The surface that this nanobody covers on bacterial lipoate–protein ligase is made mostly of beta strands and a short loop. It offers phenylalanine rings, exposed backbone groups and several charged side chains, most of them acidic.

Target sequence: MHGEYKVPGGKLVVVDLDVQNGKLANVRLSGDFFLEPPDALDLINQALEGLPADADEARLARAVQDGLPAEAELFGFTPQAVAVTIRRALA

Starting nanobody: EVQLVESGGGLVQPGGSLTLSCAASGFTISTYNMAWYRQAPGKKRELVAYIFTDGSTYYMKSVKGRFTISRDNAKNSVYLQMNSLRAEDTAVYYCAAKELRSNLQYWGQGTLVTVSS

All structures and binding changes described here are computed predictions, and none comes from an experiment. Residues are numbered sequentially along each chain, without an antibody numbering scheme. Each step makes one or more swaps in the template, meaning the best design so far. Swaps are always in the binder, whose binding loops are CDR1, CDR2 and CDR3.

Problem 1. Leu100 in CDR3 rests against the target's Asp32. What does Leu100Asn do?

Solution. Predicted binding is reduced, and the variant has no reliable placement on the target. A small polar amide may be a poor substitute for leucine's packing surface.

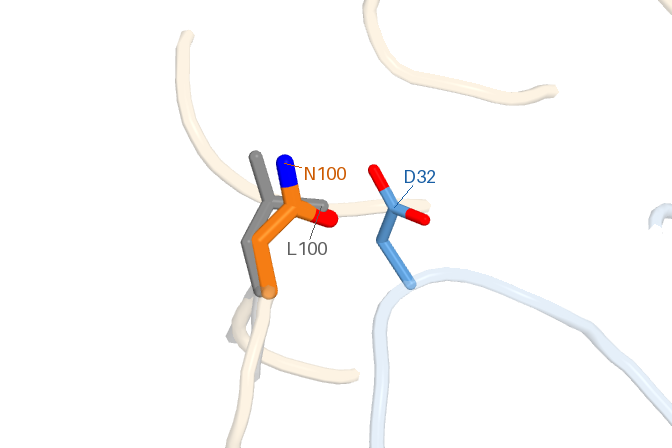
Leu100Asn is shown near Asp32, with the old side chain gray, the new one orange and the target blue. In every panel, a dashed line is a polar contact in that particular model; the description keeps to bonds found in a majority of the models.

Problem 2. Asn33 in CDR1 hydrogen-bonds to the backbone of target Asp32. How does Asn33Trp fare?

Solution. It underperforms in silico, with an uncertain binding geometry. The bulky indole probably cannot reproduce asparagine's close approach to the backbone.

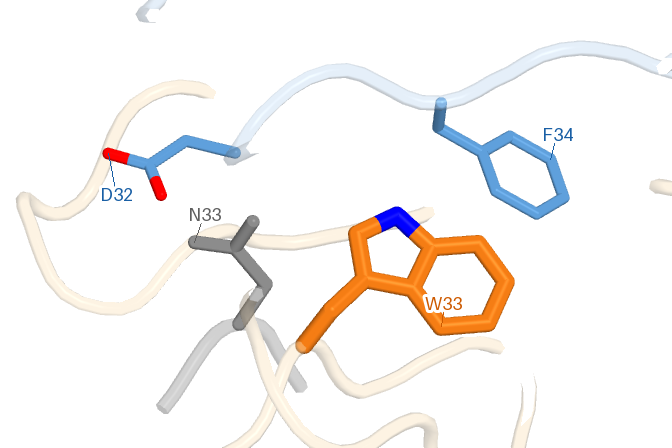
Asn33Trp appears with target Asp32 and Phe34.

Problem 3. Phe52 in CDR2 lies against target Lys11, Phe33, Phe34 and Phe75. What follows from Phe52Leu?

Solution. Computed binding goes down, and no dependable complex emerges. Leucine is also hydrophobic, which suggests that the ring's size and flat shape matter in this aromatic patch.

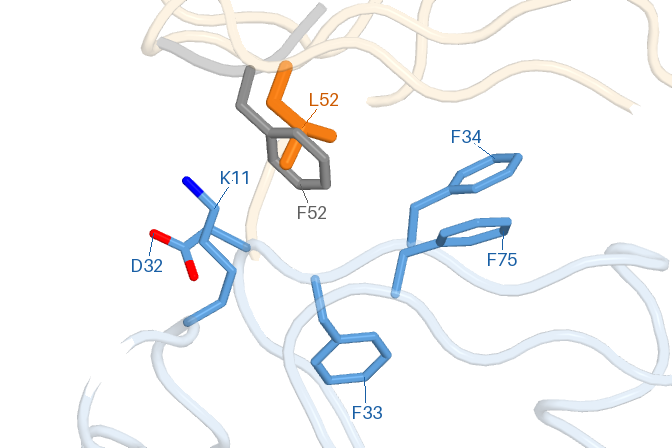
Phe52Leu is shown among target Lys11, Phe33, Phe34 and Phe75.

Problem 4. Lys98 in CDR3 donates a hydrogen bond to the backbone of target Gly31. What is the effect of Lys98Arg?

Solution. Predicted binding is reduced, and the new contacts cannot be assigned with confidence. The charge is preserved, so the broader guanidinium group may simply fit less well.

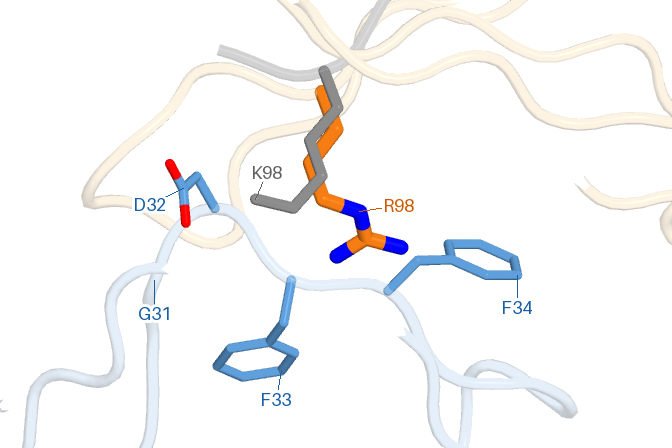
Lys98Arg is drawn with the target stretch from Gly31 to Phe34.

Problem 5. Arg101 in CDR3 forms a salt bridge with target Glu4, leans on Leu12 and hydrogen-bonds through its own backbone to Asp32. What happens with Arg101Gly?

Solution. Computed binding goes down, leaving the binder's position in doubt. Glycine can supply neither the salt bridge nor the packing, and it may also loosen the loop.

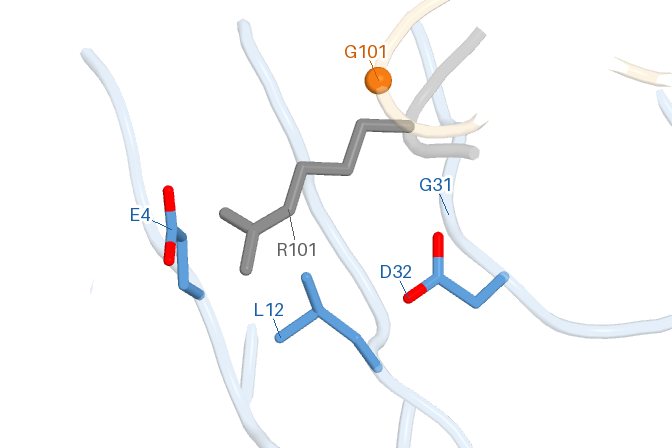
Arg101Gly is laid onto the template's pose near target Glu4, Leu12, Gly31 and Asp32.

Problem 6. Phe52Tyr adds a hydroxyl to the binder ring that meets target Lys11 and the phenylalanine patch. How does it compare?

Solution. It underperforms by a wide margin in silico and yields no trustworthy pose. The hydroxyl may crowd the patch or become buried without a partner.

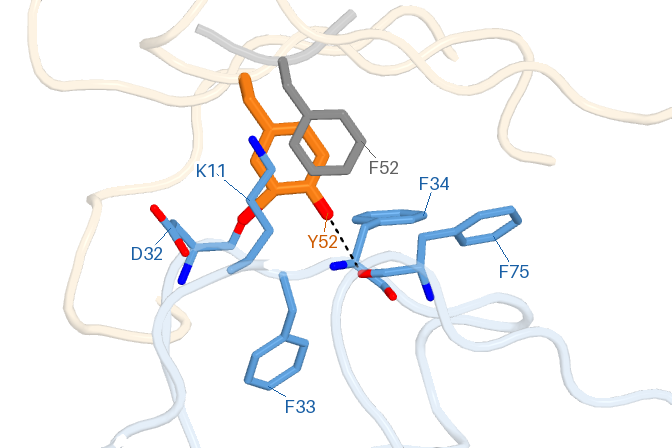
Phe52Tyr appears among target Lys11, Phe33, Phe34 and Phe75.

Problem 7. Tyr50 in CDR2 touches target Phe34, while Gln105 in CDR3 has no lasting target contact. What do Tyr50Gly and Gln105Met do together?

Solution. Predicted binding is improved, and both swaps enter the template. Neither new residue holds a steady contact with the target. However, binder Asn33 and Ala35 now meet target Phe34, while framework Leu47 leaves that ring and gains a backbone hydrogen bond to target Glu36. Removing the tyrosine may let Phe34 settle closer, but neither swap is tested alone, so the credit belongs to the pair.

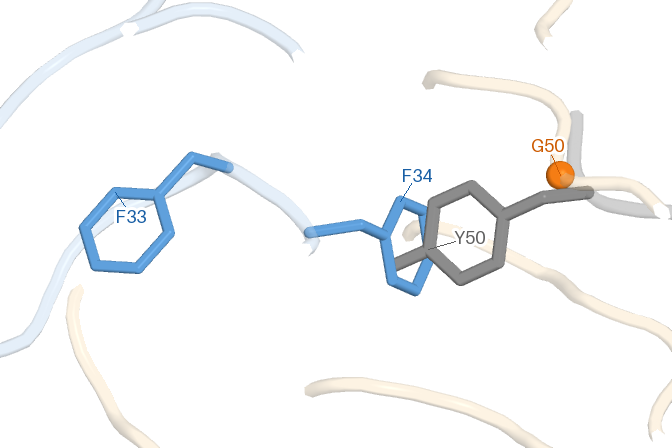
Tyr50Gly is shown with target Phe33 and Phe34.

Problem 8. Binder Phe52 contacts the aromatic patch, and binder Arg101 pairs with target Glu4. What comes of Phe52Glu with Arg101Asn?

Solution. Computed binding goes down sharply, with no reliable structure for the complex. Placing a charge among rings and removing a salt bridge could both contribute.

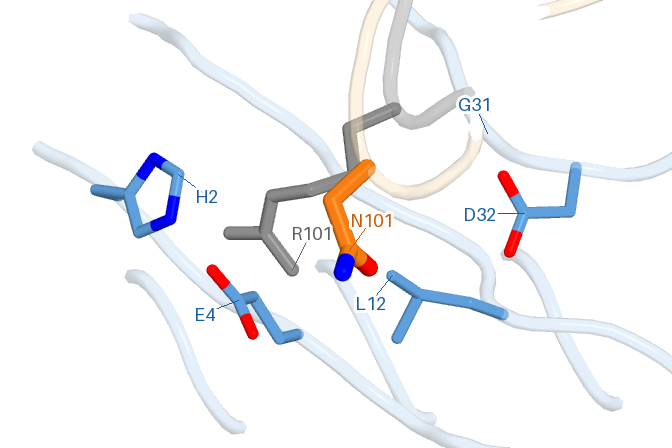
Arg101Asn is drawn near target Glu4, Leu12 and Asp32.

Problem 9. Arg101Tyr puts a ring where the binder's arginine reaches target Glu4, Leu12 and Asp32. What is the result?

Solution. The variant underperforms in silico. Tyrosine lies against target Leu12 and Val14, but the salt bridge and the bond to Asp32 disappear. Binder Met60 also loses target Glu36 and Glu73, and binder Asn103 loses its bond to the target's Leu29 backbone. Hydrophobic packing apparently cannot repay these losses.

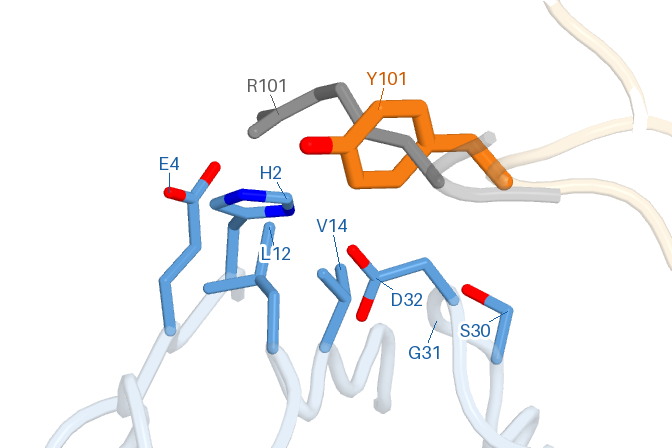
Arg101Tyr appears with target Glu4, Leu12, Val14 and Asp32.

Problem 10. Binder Leu100 sits against target Asp32. How does the more flexible side chain of Leu100Met fare?

Solution. Predicted binding is reduced. Methionine still touches Asp32, but target Glu36 loses its hydrogen bond with binder Leu47 and its packing with binder Met60. Leucine's branched shape may seat the whole binder better.

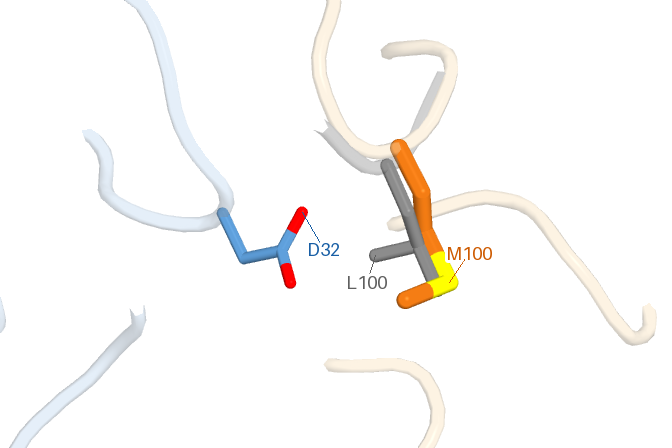
Leu100Met is shown beside target Asp32.

Problem 11. Tyr59 in CDR2 only grazes target Phe75. What does Tyr59Asp do?

Solution. Predicted binding is essentially unchanged, and the template keeps tyrosine. Aspartate makes no persistent target contact, consistent with a peripheral position.

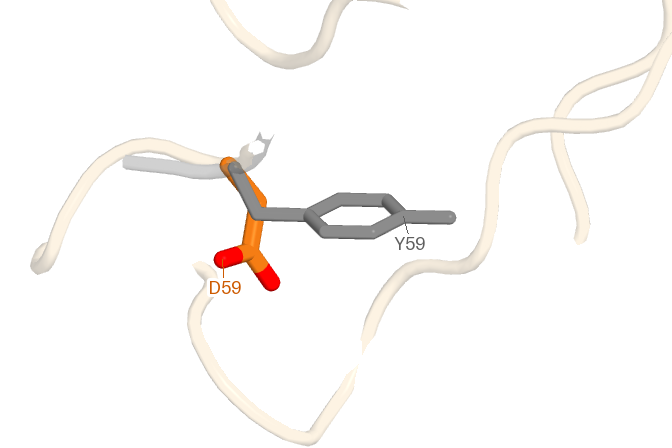
Tyr59Asp is shown with no target residue close enough to draw.

Problem 12. Binder Leu100 and Arg101 both contact target Asp32, and the arginine also reaches Glu4 and Leu12. What follows from Leu100His with Arg101Asn?

Solution. Computed binding goes down, and the pose is uncertain. The loss of arginine's charge and reach is a plausible cause, though its share cannot be separated from that of the histidine.

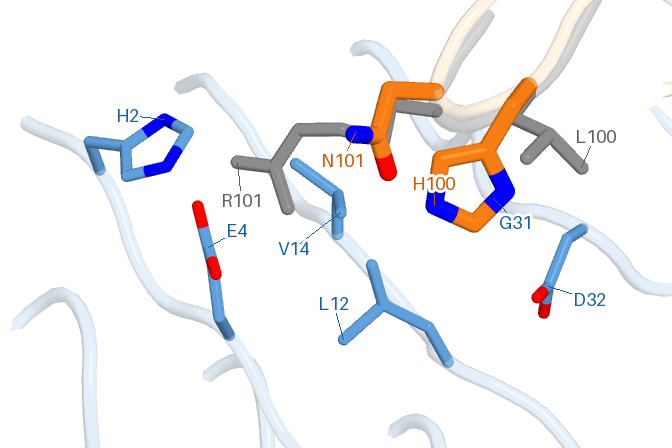
Leu100His and Arg101Asn appear near target Glu4, Leu12 and Asp32.

Problem 13. Tyr58 in CDR2 contacts target Glu73 in the starting design but rests on Phe75 in the current template. What happens with Tyr58Met?

Solution. Predicted binding is greatly improved, and this variant becomes the template. Methionine reaches both Phe34 and Phe75 of the target. Binder Leu47 regains Phe34, while binder Phe52 loses target Phe33. A nonpolar side chain without the hydroxyl probably suits these rings better.

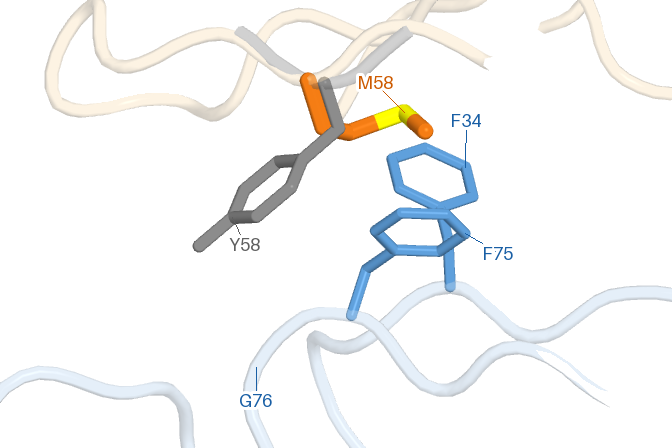
Tyr58Met is drawn with target Phe34, Phe75 and Gly76.

Problem 14. In CDR3, Leu100 touches target Asp32, while Asn103 bonds to the target's Leu29 backbone and lies against Ser30 and Leu41. How do Leu100Lys and Asn103Ser fare together?

Solution. The pair underperforms heavily in silico. Lys100 keeps the packing and adds a salt bridge to Asp32, and binder Lys61 pairs with target Glu73, but Ser103 has no stable contact. Serine may be too short to reach the strand, or lysine may be a poor replacement for leucine. Either way, new salt bridges do not guarantee a gain.

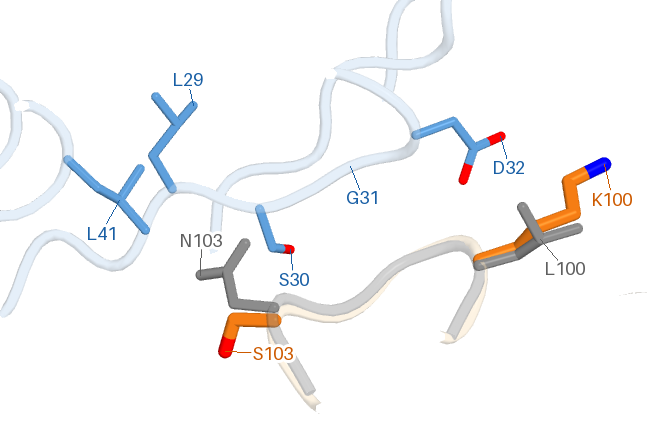
Leu100Lys and Asn103Ser are shown with target Leu29, Ser30, Asp32 and Leu41.

Problem 15. Ile51 in CDR2 makes no sustained contact with the target. What is the effect of Ile51Leu?

Solution. Predicted binding is about unchanged, so isoleucine stays. Leucine also remains off the target, which probably explains the tolerance, although binder Phe52 recovers its contact with target Phe33.

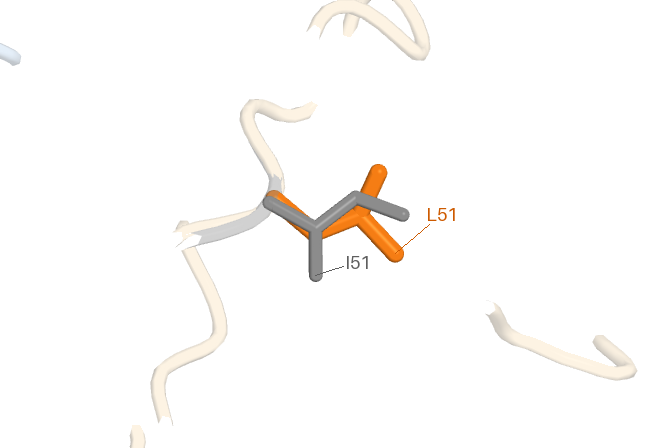
Ile51Leu appears without target residues, as none is near enough.

Problem 16. Ser102 in CDR3 lightly brushes target Ser30 and Gly31. What does Ser102Asn do?

Solution. Computed binding goes down steeply. Asparagine brushes the same residues, and binder Lys98 gains a hydrogen bond to the target's Phe33 backbone. The contacts do not explain this loss.

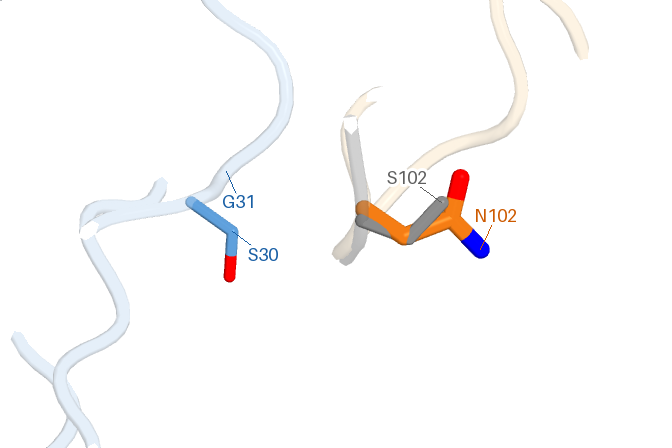
Ser102Asn is drawn beside target Ser30 and Gly31.

Problem 17. Binder Met58 lies on target Phe34 and Phe75, while binder Lys98 bonds to the target's Gly31 backbone and touches Phe34. What comes of Met58Ile with Lys98Leu?

Solution. Predicted binding is roughly unchanged, and neither swap is kept. Both new residues preserve the packing, but leucine cannot make lysine's hydrogen bond. Binder Arg101 gains backbone bonds to target Ser30 and Gly31, and binder Asn103 shifts its bond from target Leu29 to Gly31. Binder Leu47 and Met60 lose target Phe34 and Phe75, respectively. These gains and losses may cancel.

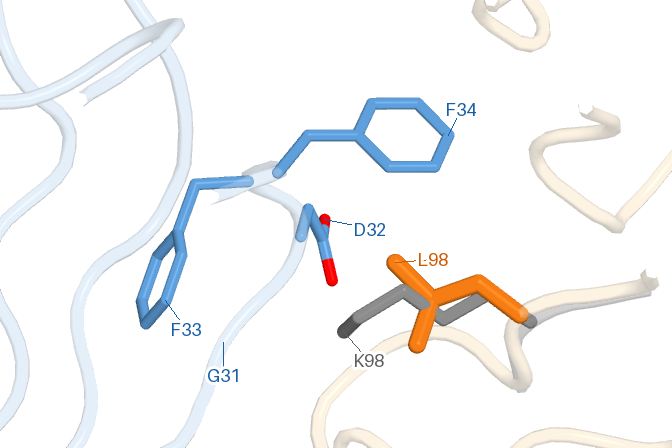
Lys98Leu appears with the target stretch from Gly31 to Phe34.

Problem 18. Arg101Gln places a neutral amide where the binder's arginine engages target Glu4, Leu12 and Asp32. How does it compare?

Solution. Predicted binding is greatly reduced. Glutamine only skims target Leu12, Ser30 and Gly31. Binder Asn103 loses its packing with Ser30, though binder Phe52 gains target Phe33. As with glycine and tyrosine here, the likely deficit is a long, positively charged partner for Glu4.

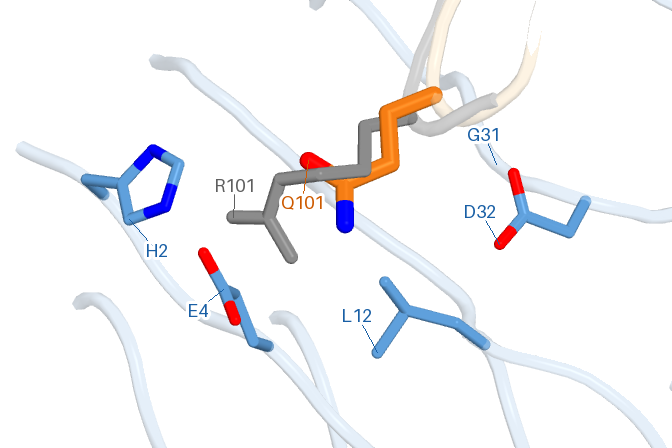
Arg101Gln is shown near target Glu4, Leu12, Gly31 and Asp32.

Problem 19. Binder Met58 contacts the rings of target Phe34 and Phe75. What happens with Met58Phe?

Solution. Computed binding goes up, and the swap joins the template. Phenylalanine touches the same rings, binder Lys98 gains a bond to the target's Phe33 backbone, and binder Leu47 loses Phe34. With phenylalanine ahead of methionine and methionine ahead of tyrosine, the site seems to welcome a ring provided it carries no hydroxyl.

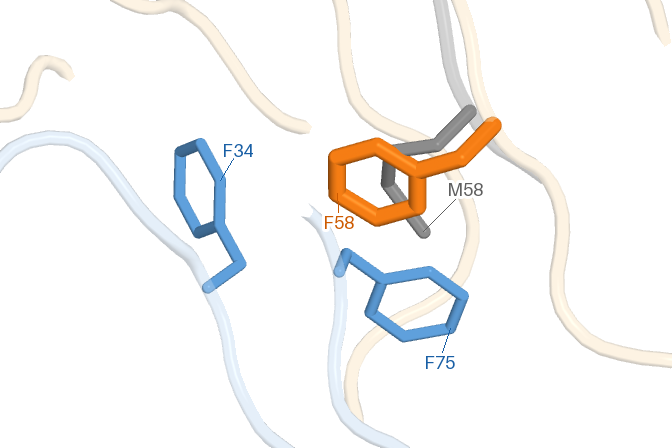
Met58Phe is drawn with target Phe34 and Phe75.

The best design overall is this last template, which carries Tyr50Gly, Tyr58Phe and Gln105Met and far outperforms the starting nanobody in silico. Its interface is modelled with confidence.

Final nanobody: EVQLVESGGGLVQPGGSLTLSCAASGFTISTYNMAWYRQAPGKKRELVAGIFTDGSTFYMKSVKGRFTISRDNAKNSVYLQMNSLRAEDTAVYYCAAKELRSNLMYWGQGTLVTVSS

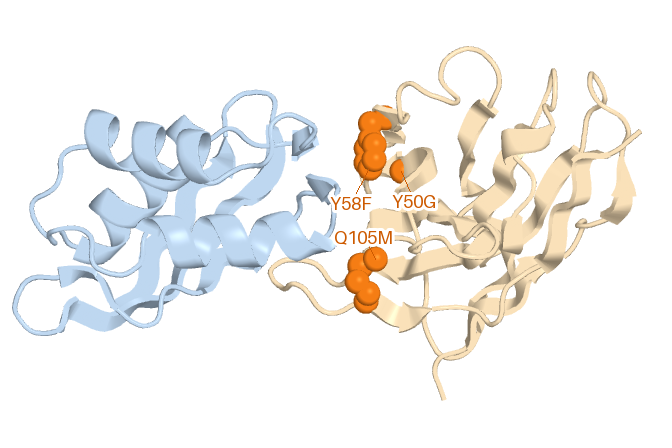
The final complex shows the target in pale blue and the binder in pale orange, with side chains that differ from the start as orange spheres.

The predictions favor a binder that surrounds the target's Phe34 and Phe75 with nonpolar surface. Phenylalanine is preferred at binder positions 52 and 58, supported by Ala35, Leu47 and Met60. Glycine at 50 and methionine at 105 are favored as a pair.

Around that core, the predictions favor polar groups with the reach to meet their partners. Binder Arg101 pairs with target Glu4, and binder Asp54, which is never varied, pairs with target Lys11. Binder Asn33, Lys98 and Asn103 hydrogen-bond to the target backbone between Leu29 and Phe33, while binder Leu100 covers Asp32.

They argue against tyrosine at 52 or 58, leucine at 52, tryptophan at 33, arginine at 98 and asparagine at 102, and against every tested replacement of Leu100 or Arg101. Positions 51 and 59 tolerate the swaps tried but offer no predicted gain.